Target, the bifunctional (p)ppGpp synthetase/guanosine-3',5'-bis(diphosphate) 3'-pyrophosphohydrolase of a Candidatus Brocadiia bacterium (possibly a single domain): MTKFFFFSNLKNMNIEALVDLLHHGQMRKTGEPYTSHLYAVRNILIEEGINDKAILESALLHDTLEDSDITREYLSLWFGNQVAGIVEAVTKSPSWNTSYCRMKSNLSEMQLAWIKYPEAILVKMADRLHNLRTIQGLPPHKWPLYLEETKTHLLPLFSQIMNNRLVRCLSFLAVMESLLSKLQQEIKKIEKSF

Starting binder, a nanobody, numbered sequentially rather than by an antibody scheme: QVQLQESGGGLVQAGGSLRLSCAASGNINSSFAMGWYRQAPGKEREFVAGIRGDETRYADSVKGRFTISRDNAKNTVYLQMNSLKPEDTAVYYCAAGDLVKLGLYWGQGTQVTVSS

Modelled complex:
Amino acid sequence: MTKFFFFSNLKNMNIEALVDLLHHGQMRKTGEPYTSHLYAVRNILIEEGINDKAILESALLHDTLEDSDITREYLSLWFGNQVAGIVEAVTKSPSWNTSYCRMKSNLSEMQLAWIKYPEAILVKMADRLHNLRTIQGLPPHKWPLYLEETKTHLLPLFSQIMNNRLVRCLSFLAVMESLLSKLQQEIKKIEKSF
Amino acid sequence: QVQLQESGGGLVQAGGSLRLSCAASGNINSSFAMGWYRQAPGKEREFVAGIRGDETRYADSVKGRFTISRDNAKNTVYLQMNSLKPEDTAVYYCAAGDLVKLGLYWGQGTQVTVSS
Repeated sequence: MTKFFFFSNLKNMNIEALVDLLHHGQMRKTGEPYTSHLYAVRNILIEEGINDKAILESALLHDTLEDSDITREYLSLWFGNQVAGIVEAVTKSPSWNTSYCRMKSNLSEMQLAWIKYPEAILVKMADRLHNLRTIQGLPPHKWPLYLEETKTHLLPLFSQIMNNRLVRCLSFLAVMESLLSKLQQEIKKIEKSF
Repeated sequence: QVQLQESGGGLVQAGGSLRLSCAASGNINSSFAMGWYRQAPGKEREFVAGIRGDETRYADSVKGRFTISRDNAKNTVYLQMNSLKPEDTAVYYCAAGDLVKLGLYWGQGTQVTVSS
């Protein structure tokens, strides 16, 4: 249903307009448009000093392969191979809305994809940071599991990949370290509210 | 509907050049993104080059050797392939994307073979 929009004059459509079309009518549990999350993820990266167009576009597009019929080929045609690769790598991360057993089954796919597209780590870190900052969108009884998934599975995976020799040479390693620290701080903040 | 017809494939020696053409017909306009993909035997189809408005994009493996261009009057996209290598051997597919369908239209493909 959401695949057909009558916009015959979209000649100069920018990425924000496309993202708004793709997520039209999707809402966060807190009541704002889902796209507010996508913009917040991009803004976190901008605030950390990321200026790379492909990384920032990937932040806006990071849910398109999971949440729509958009293909990797469509992304590469419209945004280039780097954006398509980053979004695919982020999409291969497990959805940690259930038990840790499902998360463990997807971790090796994530590692392979993130070594090939390490920019996906930045996007995933910013995505997780925004979700922690807006944890009120989950019922409070789910907070301990969400925090445990983050602490026990996601953050160690980030640390492991950040120690990879190729990743340690990246110009944005310092941003990864900053985001990791902010993730740890946000977890402590939420745990104090228990 | 949009129909895409590729031409210009063939056999060429390594170091040589070929120019592929993709003529588009049907309900297509300059707001469509158009591009080229290729598929070598036993491999997945991969992005080669794309053009959207004035913006061009290339796979790393072809940057500096391939040039994509568009003639809006003819609704035709070209791929100029220079300094060809045997690893460029593949079936080359033209693709066009629109925002209404949010998907791709595909041509039938044209074979490019680069001999050493």

The site centred on the target's helical stretch from E73 to F79, with the hydrophobic M13, L18 and L22 and the acidic D67 and D69 nearby. The binder's A33 and R52 lay against target W78, its framework residues Y37, F47 and W106 covered target E73, S76 and N81, and its CDR3 contributed L99, L102 and L104.

All structures were predicted, and all effects were calculated from their interfaces rather than measured. Each mutant was built on and compared with the baseline, the best design up to then.

## Mutant 1

The binder swaps R to H at position 52, A to N at position 95 and L to V at position 102 gave a large predicted loss. The complex could not be modelled reliably. R52 had packed on target W78 and hydrogen-bonded to its backbone, A95 had grazed target L77, and L102 had rested on target L22 and I70. The shorter side chains at 52 and 102 may have fallen short of their partners, but no swap was tested separately.

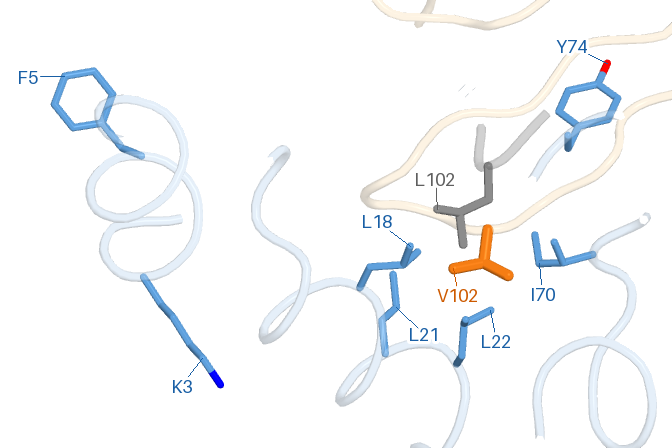
L to V at position 102 near target L22 and I70, with the old side chain gray, the new one orange and target residues blue. Dashes in these pictures mark polar contacts in a single prediction; the discussion ignores those that don't recur across predictions.

## Mutant 2

With R to L at position 57, L to D at position 99 and L to E at position 104, the modelled interaction got much weaker. No dependable pose emerged. R57 had hydrogen-bonded to the backbone of target F79, which a leucine side chain cannot do. L99 had contacted target M13, L18 and W78, and L104 target E73 and Y74, so the new acids plausibly faced hydrophobic surface and a like charge.

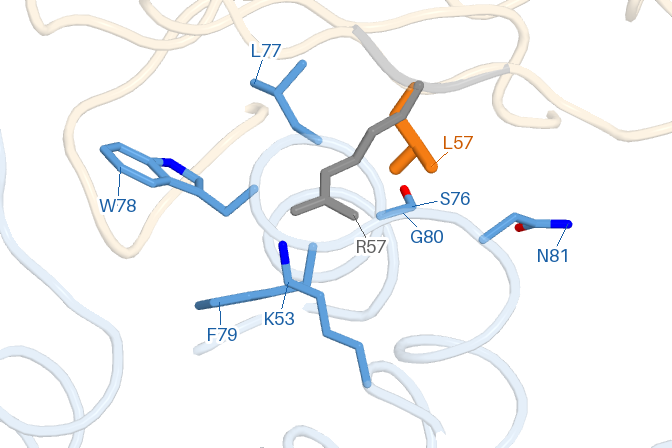
R to L at position 57, overlaid on the earlier pose, near target K53, F79 and G80.

## Mutant 3

Combining A to Y at position 33, L to H at position 99 and L to I at position 102 put the design far behind in the prediction. Its placement was uncertain. A33 had fitted against target L77 and W78, where tyrosine may have been too bulky, though the other swaps also altered hydrophobic contacts.

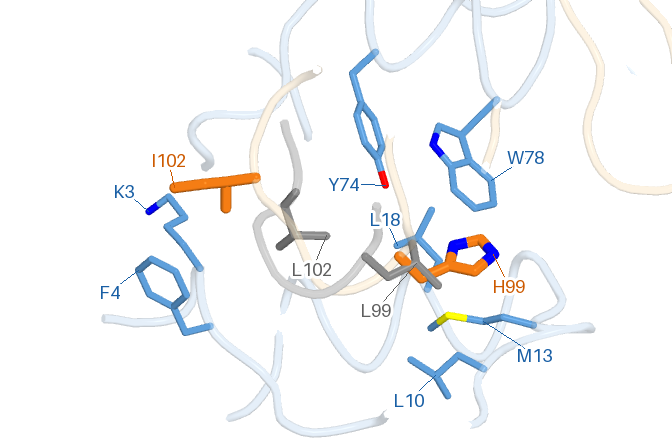
L to H at position 99 and L to I at position 102, overlaid on the earlier pose, near target M13, L18 and W78.

## Mutant 4

A large predicted loss followed G to A at position 35, R to H at position 57 and D to R at position 98. There was no trustworthy pose to inspect. G35 and D98 had only brushed target L77 and Y74 respectively, while R57 had lain on target F79 and G80. Crowding, shorter reach or the reversed charge could each have contributed.

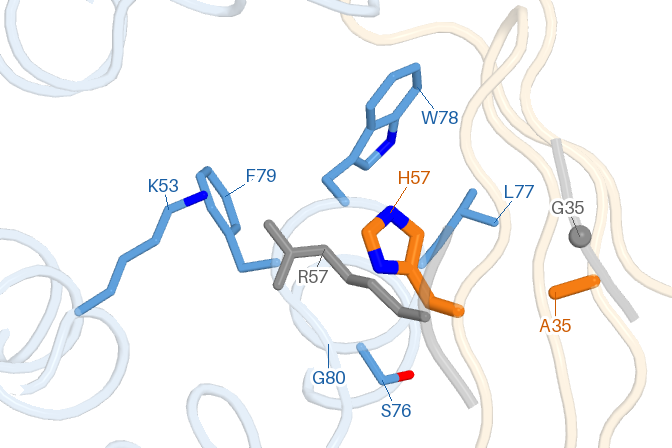
R to H at position 57 and G to A at position 35 near target L77, F79 and G80.

## Mutant 5

D to S at position 98 left the modelled interaction about level, and was not kept. A faint contact with target Y74 became a hydrogen bond involving the backbone, while binder R52 came close to the like-charged target K53. The acidic side chain appeared dispensable.

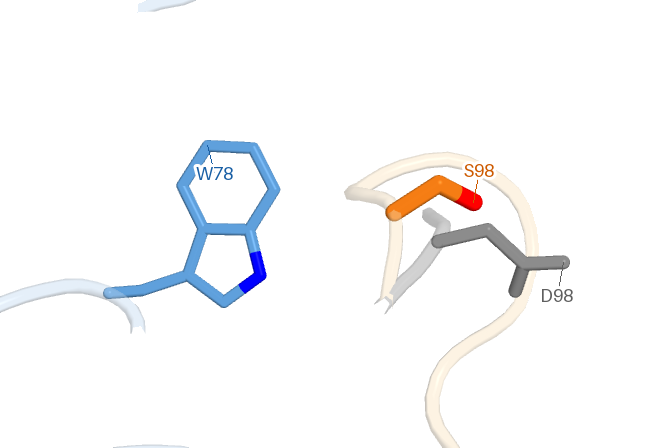
D to S at position 98 beside target W78.

## Mutant 6

L to K at position 104 made the modelled interaction much weaker. The binder no longer had a reliable placement. Leucine had packed on target E73 and Y74, and lysine failed to replace it despite the nearby acid. Together with the glutamate in mutant 2, this suggested a need for nonpolar packing here.

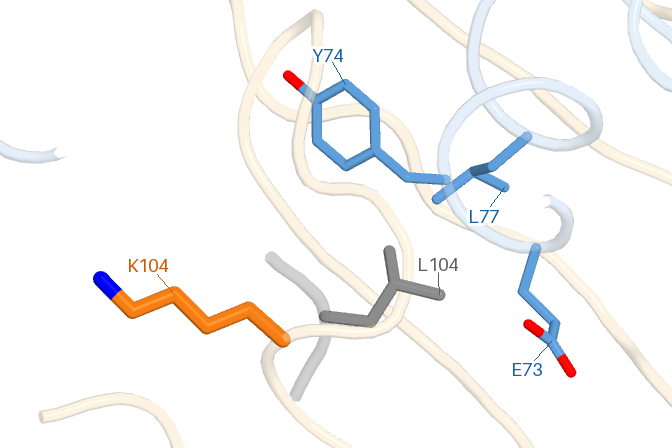
L to K at position 104, overlaid on the earlier pose, near target E73, Y74 and L77.

## Mutant 7

L to K at position 102 came out ahead in the prediction and became the baseline. Where leucine had rested on target L22 and I70, lysine packed on D69 and I70 and formed a salt bridge with D67. Binder L99 also gained contact with target L21 and L22. Lysine probably suited this spot because its hydrocarbon stem could still pack while its charged tip reached the acidic loop.

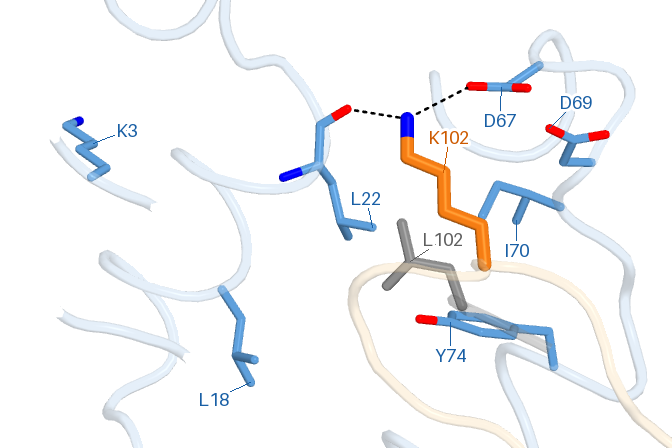
L to K at position 102 near target D67, D69 and I70.

## Mutant 8

The swaps R to L at position 57, A to I at position 96 and D to G at position 98 fell far behind in the prediction. The pose shifted. L57 packed on target W78 and F79, but binder residues 52 and 57 both lost hydrogen bonds to the W78 backbone. G98 lost the bond to target Y74, I96 found no stable partner, and L99 left target L21 and L22. The damage could not be traced to one swap.

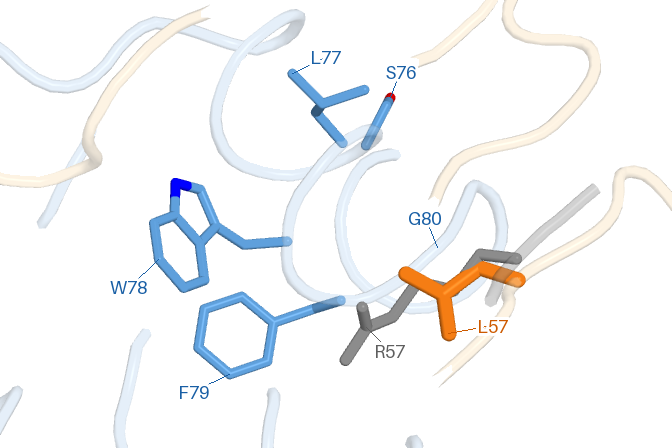
R to L at position 57 near target W78, F79 and G80.

## Mutant 9

K to R at position 101 made no appreciable predicted difference, so the baseline stood. Neither residue held a lasting contact with the target, and the swap conserved the charge.

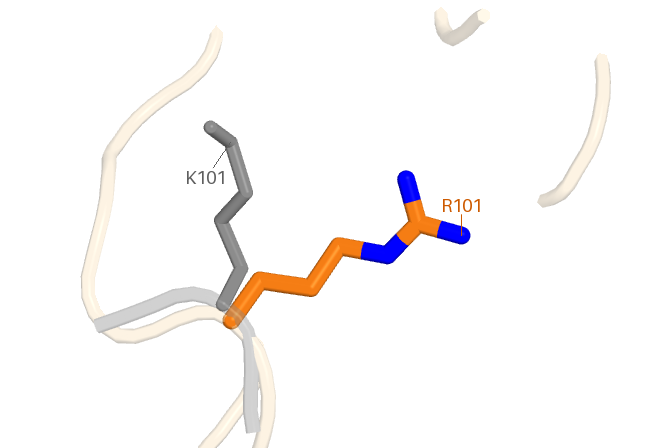
K to R at position 101, with no target residue close enough to draw.

## Mutant 10

G to I at position 35 brought a large predicted loss. The modelled pose became unreliable. Glycine had sat just within reach of target L77, and there was probably no room for a branched side chain. The alanine in mutant 4 fitted that reading, although it came with other swaps.

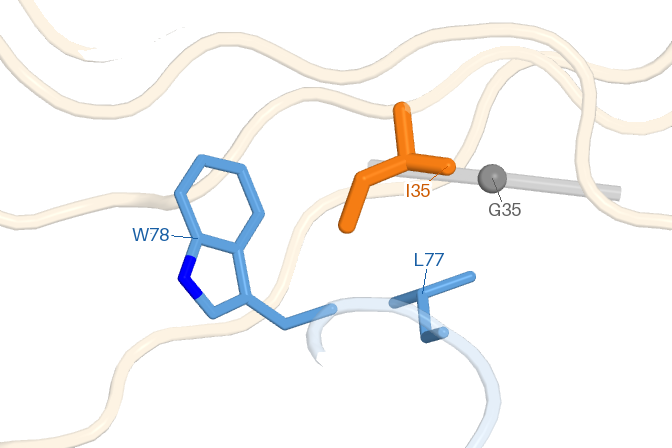
G to I at position 35 near target L77 and W78.

## Mutant 11

After L to T at position 99, the modelled interaction got weaker. Leucine had spanned target M13, L18, L21, L22 and W78, whereas the smaller, more polar threonine kept only W78. The salt bridge from binder K102 to target D67 also vanished, so the cost may have come through the rest of CDR3.

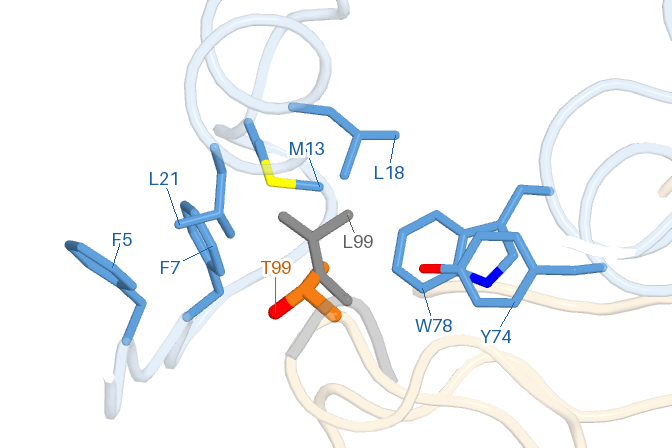
L to T at position 99 near target M13, L18, L21 and W78.

## Mutant 12

F to G at position 32 produced a predicted gain and was carried forward. Phenylalanine had made no consistent target contact, and glycine only grazed target W78. However, binder Y37 and L104 both gained packing on target L77. Removing the ring may have let the binder settle closer to the helix.

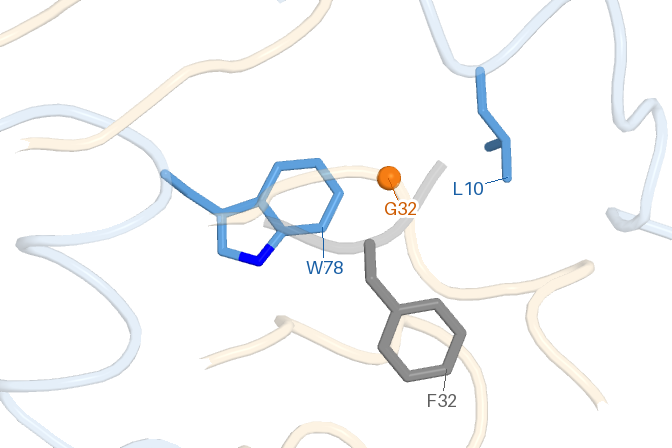
F to G at position 32 near target L10 and W78.

## Mutant 13

Together, R to N at position 57, L to A at position 99 and G to K at position 103 strengthened the modelled interaction, and all entered the baseline. N57 kept contact with target G80 and removed a positive charge near target K53. Binder R52 took over packing on target F79, and binder F47 reached G80. K103, like the glycine, only skimmed target Y74.

A99 gave up target L18, L21 and L22 and kept W78, much as threonine had, but here K102 still bridged to target D67. Lost packing at 99 was therefore tolerable in this combination. Charge relief may have helped, though no swap was isolated.

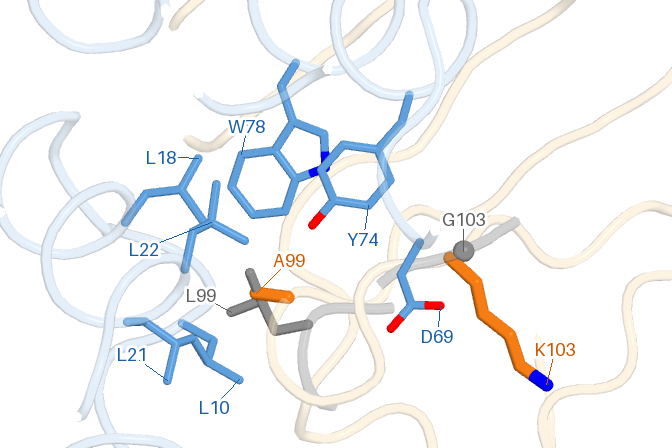
L to A at position 99 and G to K at position 103 near target L18, Y74 and W78.

## Mutant 14

The prediction was essentially unchanged by N to D at position 29, which was not adopted. Both side chains made only glancing contact with target F7 and L10, probably too little for the charge to matter.

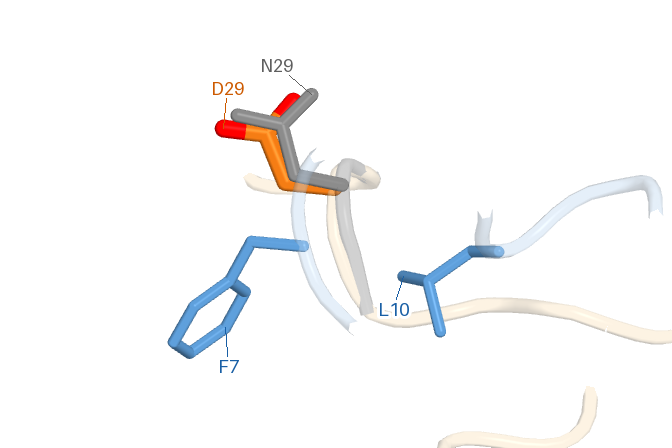
N to D at position 29 near target F7 and L10.

## Mutant 15

E to D at position 55, G to L at position 97 and A to I at position 99 came out behind in the prediction. L97 and I99 both packed on target Y74 and W78, I99 also reached L18, and new hydrogen bonds formed to target Y74 and S76. But the shorter D55 lost the salt bridge to target K53. Hydrogen bonds from binder G53 to target K11 and binder D98 to target Y74 disappeared, as did R52's packing on target F79. The added bulk apparently did not offset these losses.

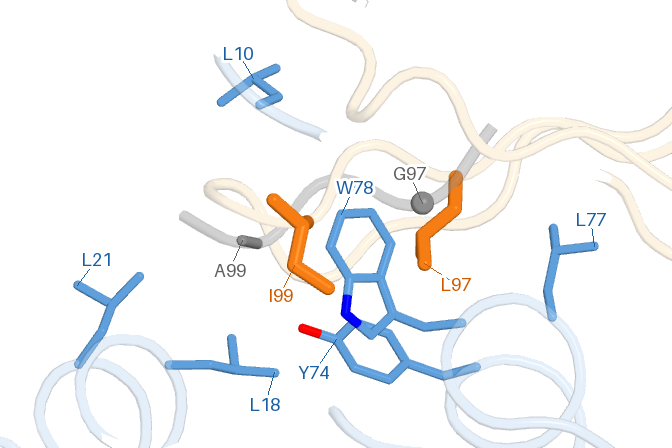
A to I at position 99 and G to L at position 97 near target L18, Y74 and W78.

## The resulting design

Mutant 13 was the best overall, far ahead of the start in the prediction and with a confidently modelled interface. It carried G32, N57, A99, K102 and K103.

Final sequence: QVQLQESGGGLVQAGGSLRLSCAASGNINSSGAMGWYRQAPGKEREFVAGIRGDETNYADSVKGRFTISRDNAKNTVYLQMNSLKPEDTAVYYCAAGDAVKKKLYWGQGTQVTVSS

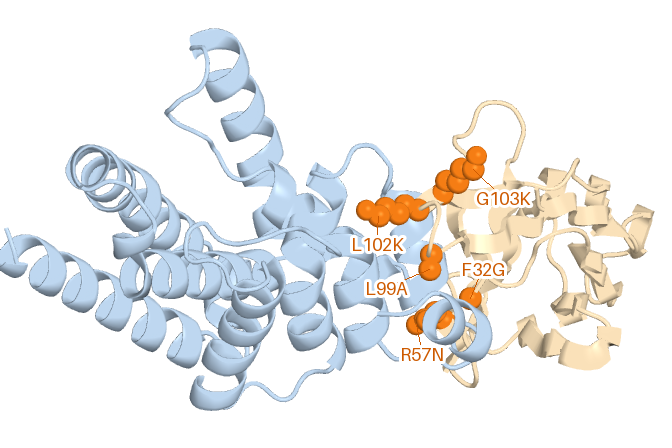
The final complex, with the target pale blue, the binder pale orange and side chains that differ from the start as orange spheres.

## What the target wanted

The predictions favored close packing on the target's E73 to F79 helix. Binder A33, Y37, F47, L104 and W106 supplied nonpolar and aromatic surface, while R52 lay on target W78 and F79 and hydrogen-bonded to the target backbone. Around this core, binder K102, E55 and R45 paired with target D67, K53 and E73 respectively. Of these pairs, only the lysine at 102 was tested by a single swap.

Elsewhere the models favored glycine at binder positions 32 and 35 and, as part of a combined change, neutral asparagine at 57 and alanine at 99. Positions 29, 98 and 101 tolerated the single swaps tried. The predictions argued against bulk at 35, charge at 104, polar residues at 99, and extra hydrophobic contact gained at the expense of existing hydrogen bonds and salt bridges.